Client: My target is a MoaD/ThiS family protein from Chloroflexota: MRPKVKFILAGLLSKYAQGRREVEIEGGLTVERALEVLGIPSPMVGIVLVNGVQVTKDYFLQGDEVVKLVPLIGGG

My starting binder is a nanobody: EVQLVESGGGLVQAGESLRLSCAASGSLSNVLAFGWYRQPPGKQREGVAAIESEGGTAYAESVKGRFAISKANAKNTVYLQMNSLRPEDTAVYYCKVFLAGGSYWGQGTQVTVSS

In silico complex, binder last:
């Protein structure tokens, strides 16, 4: 029943989603758990922006958020 | 299917070092990355280090400068060198492989750091 969360995958992170730059999953989990669901190595994510505001990976996603994931390092 | 087996855990004193190993076997095609994760007592599992297929590495801020991830491609084995260990590094450590078609977890190895 929870709404979906949209993830925008910056730079090389899209390779973990078969090249897609946007993916959606159901809300009701932390950012850290969402990265596990998405198959994205958590250490490769340097900055997490929820609706434009930087949060930690412990942030709980209710649903309907837009989350931008920015890779650690690099040359993006 | 893929199997990952971690080893090298144990009990050490603060300030000491440990080296964890993760041996991967099975259908290992199109590997994108390996990662080390840990689950401290009573907390959720968290990412520690990752190494991508082209050799780039990344670390959690709490371990940067103390831990080093590496791999031996010919043996499908990934290592985590853990130096200057602290009691807060106490956790079950897990290896994870990321393939184009999915990911797999190992069973975990306990690391306990006493003060």
């Amino acid at each position: 029943m929870r709404p979906k969360v949209k993830f925008i995958l910056a730079g090389l992170l899209s390779k973990y989603a078969q090249g897609r730059r946007e993916v959606e999953i159901e809300g009701g989990l932390t950012v850290e758990r969402a990265l596990e669901v998405l198959g994205i190595p958590s250490p490769m994510v340097g900055i997490v922006l929820v609706n434009g505001v930087q949060v930690t990976k412990d942030y709980f996603l209710q649903g309907d958020e837009v989350v931008k994931l920015v890779p650690l390092i690099g040359g993006g | 299917e893929v199997q990952l087996v971690e080893s090298g855990g144990g009990l050490v004193q603060a300030g000491e070092s440990l080296r964890l190993s993760c041996a991967a076997s099975g259908s290992l095609s199109n590997v994108l990355a390996f990662g080390w994760y840990r689950q401290p007592p009573g907390k959720q599992r968290e990412g520690v280090a990752a190494i991508e297929s082209e050799g780039g590495t990344a670390y959690a801020e709490s371990v940067k400068g103390r831990f080093a991830i590496s791999k031996a491609n010919a043996k499908n084995t990934v290592y985590l060198q853990m130096n200057s260990l602290r009691p807060e590094d106490t956790a079950v450590y897990y290896c994870k492989v990321f393939l184009a078609g999915g990911s797999y977890w190992g069973q975990g190895t306990q690391v306990t750091v006493s003060s």

Where do they meet?

Consultant: On a largely helical face of the target. Binder Leu32 and Ala33 in CDR1 rest against target Tyr16, while Phe98 in CDR3 covers target Tyr16, Gly39, Ile40 and Pro41. In CDR2, Ala50 and Ala58 lie against target Pro43 and Met44, and Glu52 forms a salt bridge with target Lys15. The framework also takes part, including a salt bridge from its Arg45 to target Glu36.

Numbering runs sequentially along each chain, without an antibody scheme. All structures here are computer models, and the effects on binding are predicted from them rather than measured. Each round alters the best design so far, the incumbent.

Client: The first change is p.Leu32Pro. Better, worse or a tie?

Consultant: Predicted to be far worse. Binder Leu32 lies against target Tyr16, and with proline there is no reliable binding arrangement to inspect. Proline has less reach and restricts the backbone, either of which could disturb CDR1. The starting design remains the incumbent.

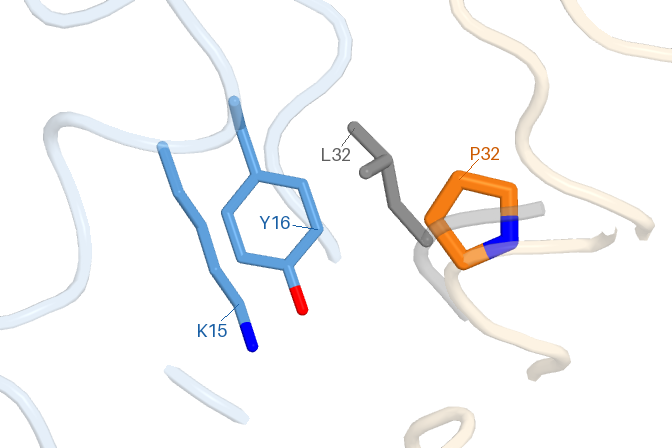
The p.Leu32Pro change, with the old side chain in gray, the new one in orange, and target Lys15 and Tyr16 in blue. Only one of the repeated predictions is pictured each time, with dashes for its possible hydrogen bonds; the text follows the consensus of the predictions, so the two can differ.

Client: Would p.Glu52Asp bind less well than the incumbent?

Consultant: Yes, much less well in the prediction. Binder Glu52 pairs with target Lys15 and leans on target Met44, whereas the variant cannot be placed with confidence. Aspartate keeps the charge but is one carbon shorter, so reach probably matters.

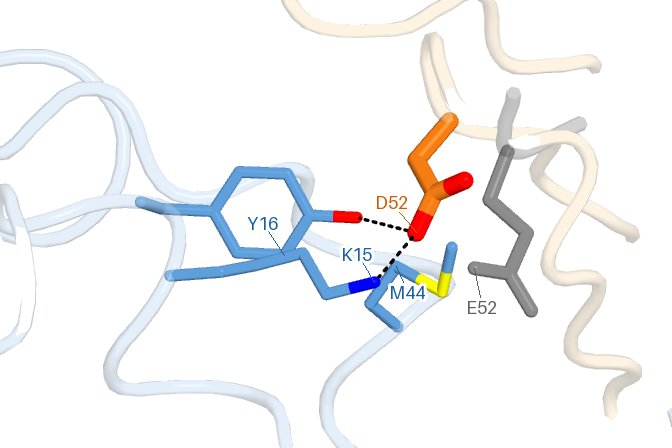
The p.Glu52Asp change beside target Lys15, Tyr16 and Met44.

Client: Does p.Ala33Lys strengthen or weaken the complex?

Consultant: It is predicted to weaken it greatly. The methyl group of binder Ala33 sits against target Tyr16. Lysine yields no dependable model, plausibly because a long, charged chain fits poorly against this mostly nonpolar patch.

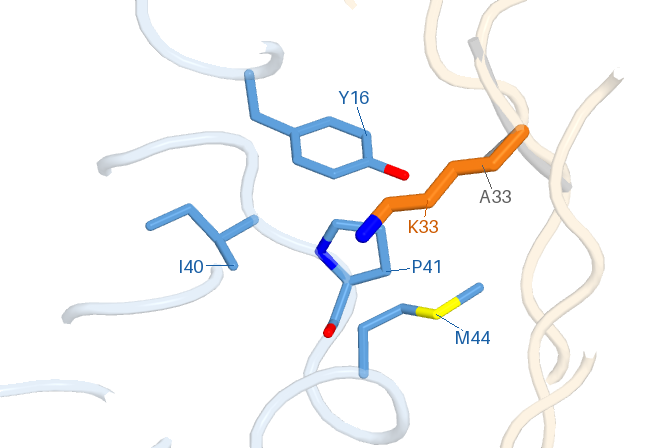
The p.Ala33Lys variant laid onto the incumbent's pose, with target Tyr16, Ile40, Pro41 and Met44.

Client: How would you tag p.Leu32Phe: better, worse or tie?

Consultant: Worse, by a wide computed margin. Leucine's contact with target Tyr16 gives way to an uncertain placement of the binder. Phenylalanine is also hydrophobic, but larger and flatter, which suggests that shape counts here.

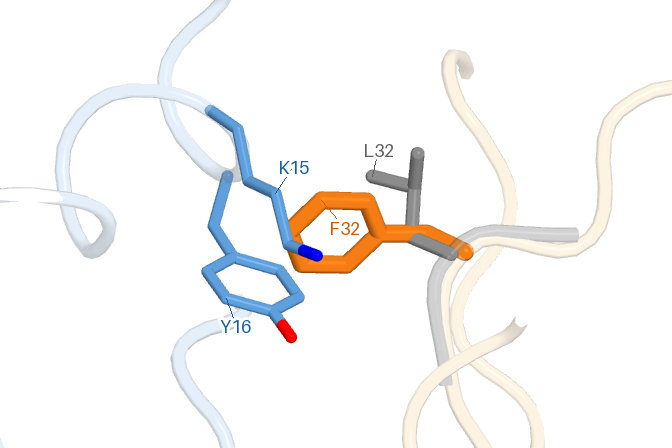
An overlay of p.Leu32Phe on the incumbent's pose, near target Lys15 and Tyr16.

Client: Would p.Phe98Val bind less well?

Consultant: Yes, far less well, as modelled. The binder's ring spans target Tyr16 and the loop from Gly39 to Pro41. No convincing complex emerges with valine, which is probably too small to bridge those surfaces.

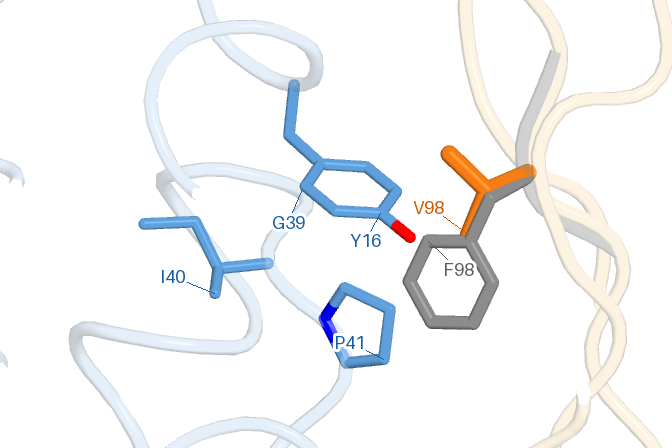
The p.Phe98Val variant superimposed on the incumbent, with target Tyr16, Gly39, Ile40 and Pro41.

Client: Does p.Ala50Asp make the complex stronger or weaker?

Consultant: Much weaker, by prediction. Binder Ala50 nestles against target Pro43 and Met44, and the aspartate variant has no trustworthy fit. Burying a carboxylate against nonpolar side chains would likely strip away its water with little in return.

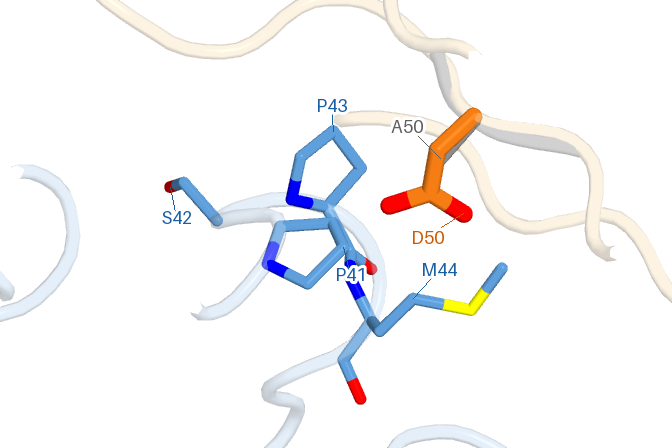
An overlay of p.Ala50Asp on the incumbent's pose, beside target Pro41, Ser42, Pro43 and Met44.

Client: Is p.Lys96Arg better, worse or a tie?

Consultant: Better in the prediction. Lys96 in the binder's CDR3 only grazes target Glu36, while arginine makes a hydrogen bond to that residue's backbone. Both are positive, so the gain probably comes from arginine's longer reach and additional hydrogen bond donors. The Arg96 design becomes the incumbent.

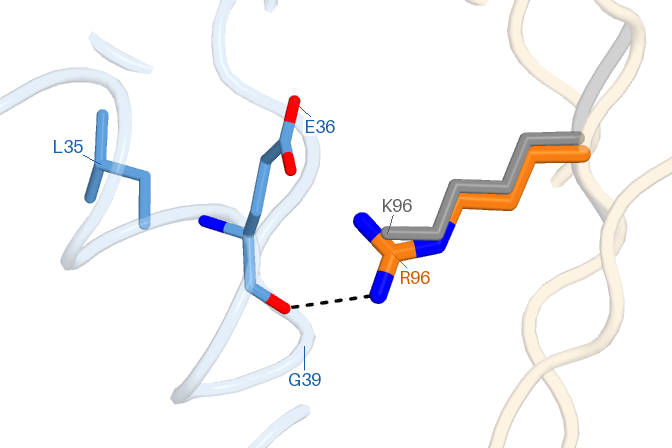
The p.Lys96Arg change beside target Leu35, Glu36 and Gly39.

Client: With Arg96 in place, would p.Leu32Phe bind less well than the incumbent?

Consultant: Yes, predicted binding falls sharply. Leucine still meets target Tyr16, and phenylalanine again leaves the complex ill defined. The new hydrogen bond apparently cannot offset a poor fit in CDR1.

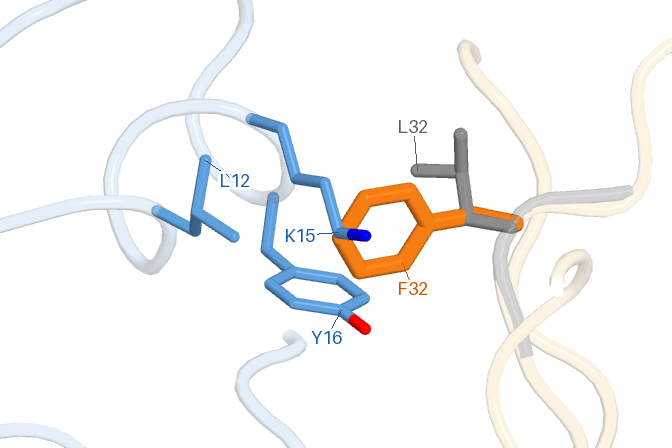
The p.Leu32Phe variant laid onto the incumbent's pose, with target Leu12, Lys15 and Tyr16.

Client: Does p.Leu32Pro strengthen or weaken this incumbent's complex?

Consultant: It weakens it in the model, though less drastically than in the first round. Proline touches target Tyr16, as leucine does, but binder Phe98 loses its own contact with that tyrosine. This suggests that the side chains around it depend on one another. Leu32 stays.

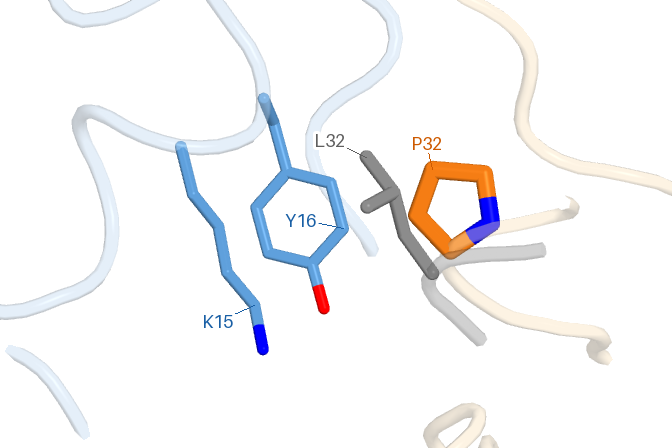
The p.Leu32Pro change next to target Lys15 and Tyr16.

Client: Which tag fits p.Tyr59Val: better, worse or tie?

Consultant: Better, as computed. Tyr59 in the binder's CDR2 rests on target Gly76, whereas valine has no consistent target contact. Elsewhere, binder Glu52 gains a hydrogen bond to target Tyr16, and binder Tyr37 loses one to the backbone of target Ser42. The binder may settle a little differently, but these contacts do not clearly explain the gain. Val59 joins Arg96 in the incumbent.

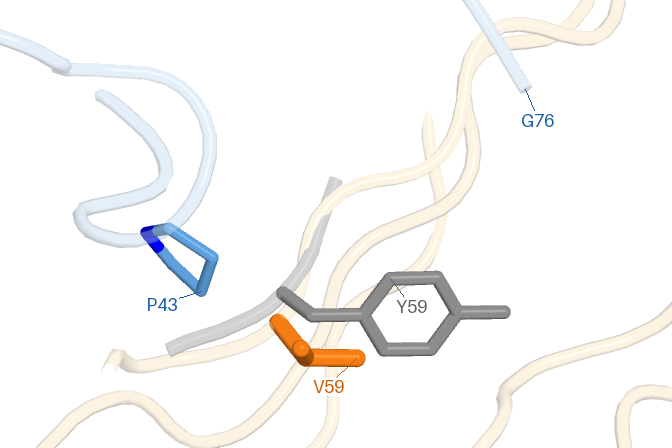
The p.Tyr59Val change with target Pro43 and Gly76.

Client: Would p.Glu52Asp bind less well than this new incumbent?

Consultant: Yes, it is expected to bind far less well. Binder Glu52 now has a salt bridge to target Lys15, a hydrogen bond to Tyr16 and contact with Met44. Aspartate gives no credible arrangement, presumably because it is too short to serve those partners.

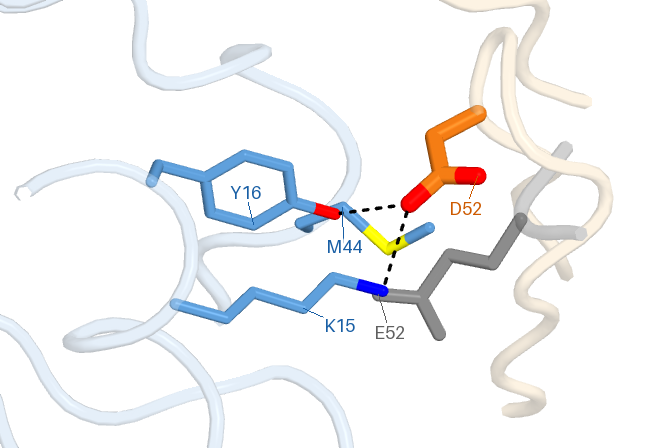
The p.Glu52Asp change among target Lys15, Tyr16 and Met44.

Client: Does the reversal, p.Arg96Lys, strengthen or weaken the complex?

Consultant: It weakens the predicted complex severely. Arginine bonds to the backbone of target Glu36, and with lysine the binder's placement becomes uncertain. The starting design manages with lysine, so the Val59 version may rely more on that bond. Arg96 is kept.

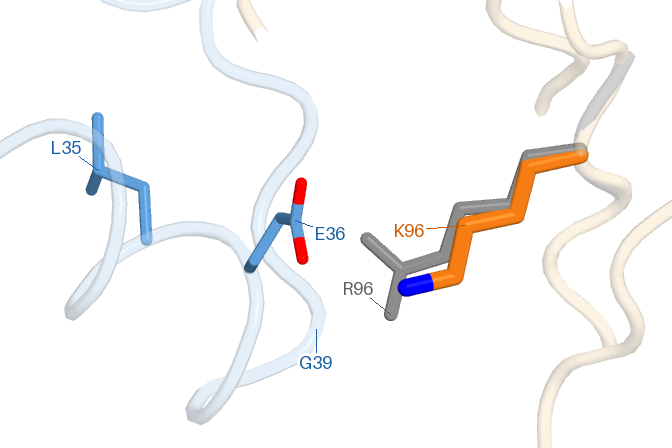
An overlay of p.Arg96Lys on the incumbent's pose, near target Leu35, Glu36 and Gly39.

Client: Better, worse or tie for p.Gly55Ala?

Consultant: A predicted tie. Neither glycine nor alanine at this CDR2 position makes lasting contact with the target, so the added methyl seems to have little to gain or disturb. The incumbent keeps Gly55.

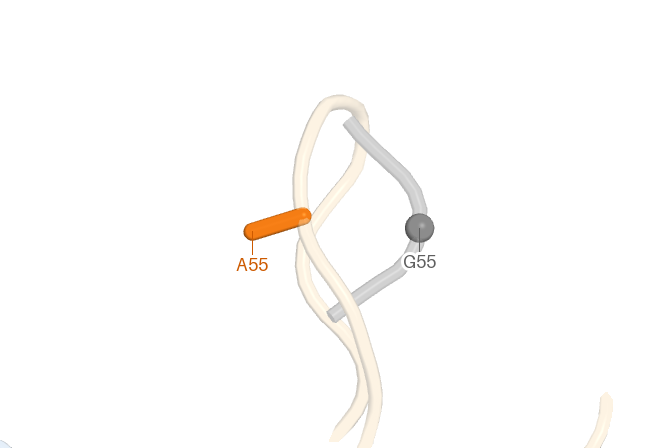
The p.Gly55Ala change, with no target residue near enough to draw.

Client: Would p.Phe98Leu bind less well than the incumbent?

Consultant: Yes, by a large predicted margin. Binder Phe98 lies across target Tyr16, Gly39 and Pro41, while the leucine variant has no reliable placement. Taken with valine, this suggests that a smaller aliphatic group cannot replace the broad aromatic face.

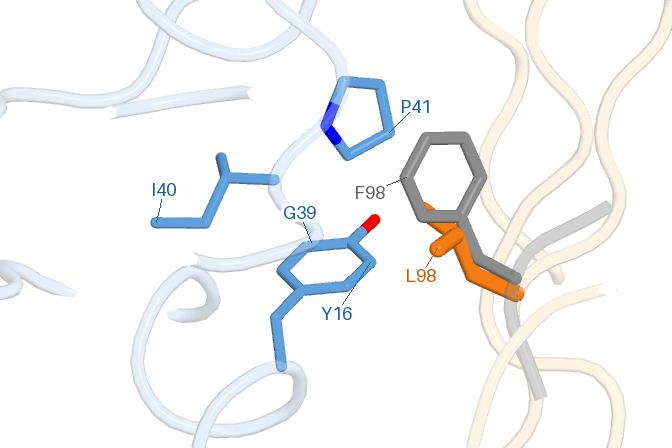
The p.Phe98Leu change beside target Tyr16, Gly39, Ile40 and Pro41.

Client: Is the complex stronger or weaker with p.Ala33Arg?

Consultant: Far weaker, according to the prediction. Alanine fits against target Tyr16, but arginine, like lysine, leaves the binding arrangement unresolved. Both add bulk and positive charge together, so either property could be responsible.

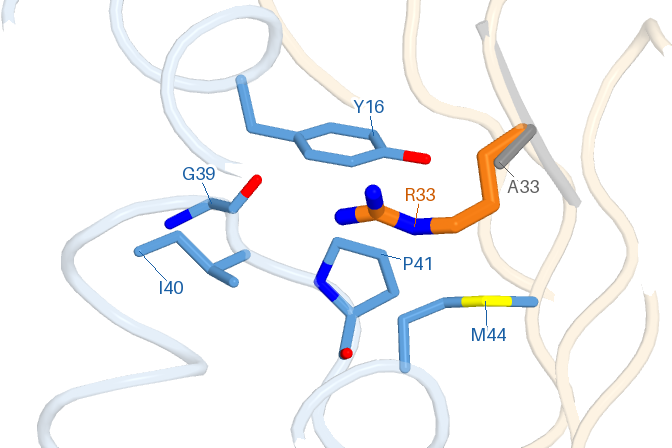
The p.Ala33Arg variant superimposed on the incumbent, with target Tyr16, Gly39, Ile40, Pro41 and Met44.

Client: Does p.Ala58Gly come out better, worse or tied?

Consultant: Better, as modelled. Binder Ala58 presses against target Pro43 and Met44, whereas glycine only brushes those two and target Leu72. Binder Gln44 also loses its packing against target Glu32. Lighter contact does not itself explain a gain, though removing the methyl may ease crowding or free the backbone. Gly58 is carried forward with Val59 and Arg96.

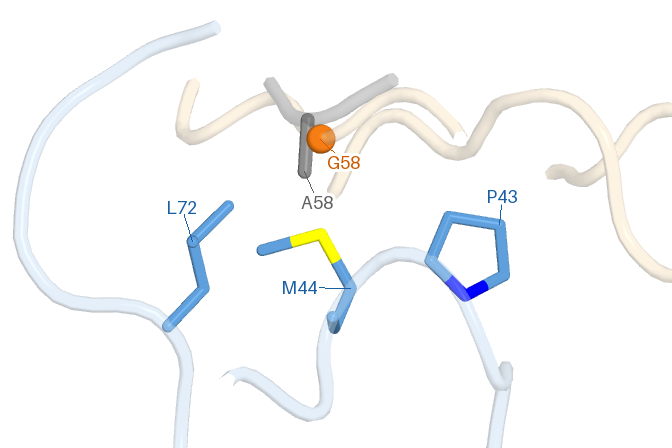
The p.Ala58Gly change near target Pro43, Met44 and Leu72.

Client: With Gly58 present, would p.Phe98Leu bind less well?

Consultant: Yes, the computed loss is again large. Phenylalanine still covers target Tyr16, Gly39 and Pro41, and leucine still produces no convincing complex. The change in CDR2 does not appear to lessen the need for the ring.

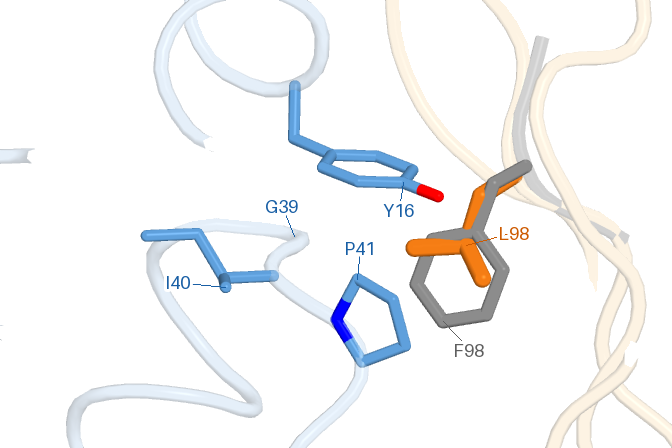
An overlay of p.Phe98Leu on the incumbent's pose, with target Tyr16, Gly39, Ile40 and Pro41.

Client: Does p.Leu32Gln strengthen or weaken the complex?

Consultant: It is expected to weaken it greatly. Binder Leu32 now contacts both target Lys15 and Tyr16, and the glutamine variant cannot be positioned reliably. A polar amide is probably a poor partner for the tyrosine ring and the hydrocarbon part of the lysine. The incumbent stands.

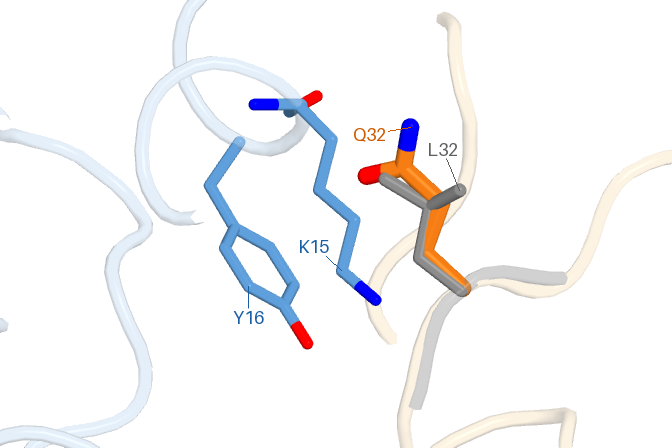
The p.Leu32Gln variant laid onto the incumbent's pose, beside target Lys15 and Tyr16.

Client: Which design is best overall?

Consultant: The one carrying p.Ala58Gly, p.Tyr59Val and p.Lys96Arg. It is predicted to bind far better than the starting design, and its interface is modelled with confidence.

Its sequence is: EVQLVESGGGLVQAGESLRLSCAASGSLSNVLAFGWYRQPPGKQREGVAAIESEGGTGVAESVKGRFAISKANAKNTVYLQMNSLRPEDTAVYYCRVFLAGGSYWGQGTQVTVSS

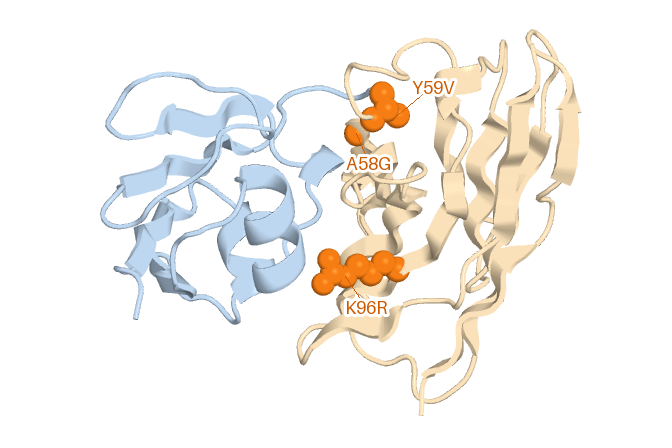
The whole final complex, with the target in pale blue, the binder in pale orange and the side chains that differ from the start as orange spheres.

Client: What does this target want from a binder?

Consultant: The predictions favor closely fitted nonpolar packing around target Tyr16, supplied by leucine at binder position 32, a small alanine at 33 and an aromatic phenylalanine at 98, which also reaches target Gly39 and Pro41. Opposite target Pro43 and Met44, they favor small, uncharged binder residues, namely Ala50 and Gly58. Valine is preferred to tyrosine at binder position 59, for reasons the contacts leave open.

For polar contacts, reach seems to matter even when charge is unchanged. Binder Glu52 extends to target Lys15 and Tyr16, and binder Arg96 to the backbone of target Glu36. The final model also has salt bridges from binder Glu54 to target Lys15 and from binder Arg45 to target Glu36, plus framework contacts with target Thr30 and Glu32, although no round tests these directly.

The predictions argue against proline, phenylalanine or glutamine at binder position 32, long positive side chains at 33, aspartate at 50 and smaller aliphatic residues at 98. They also disfavor two swaps that look conservative, aspartate at 52 and lysine at 96, each of which keeps the charge but shortens the side chain.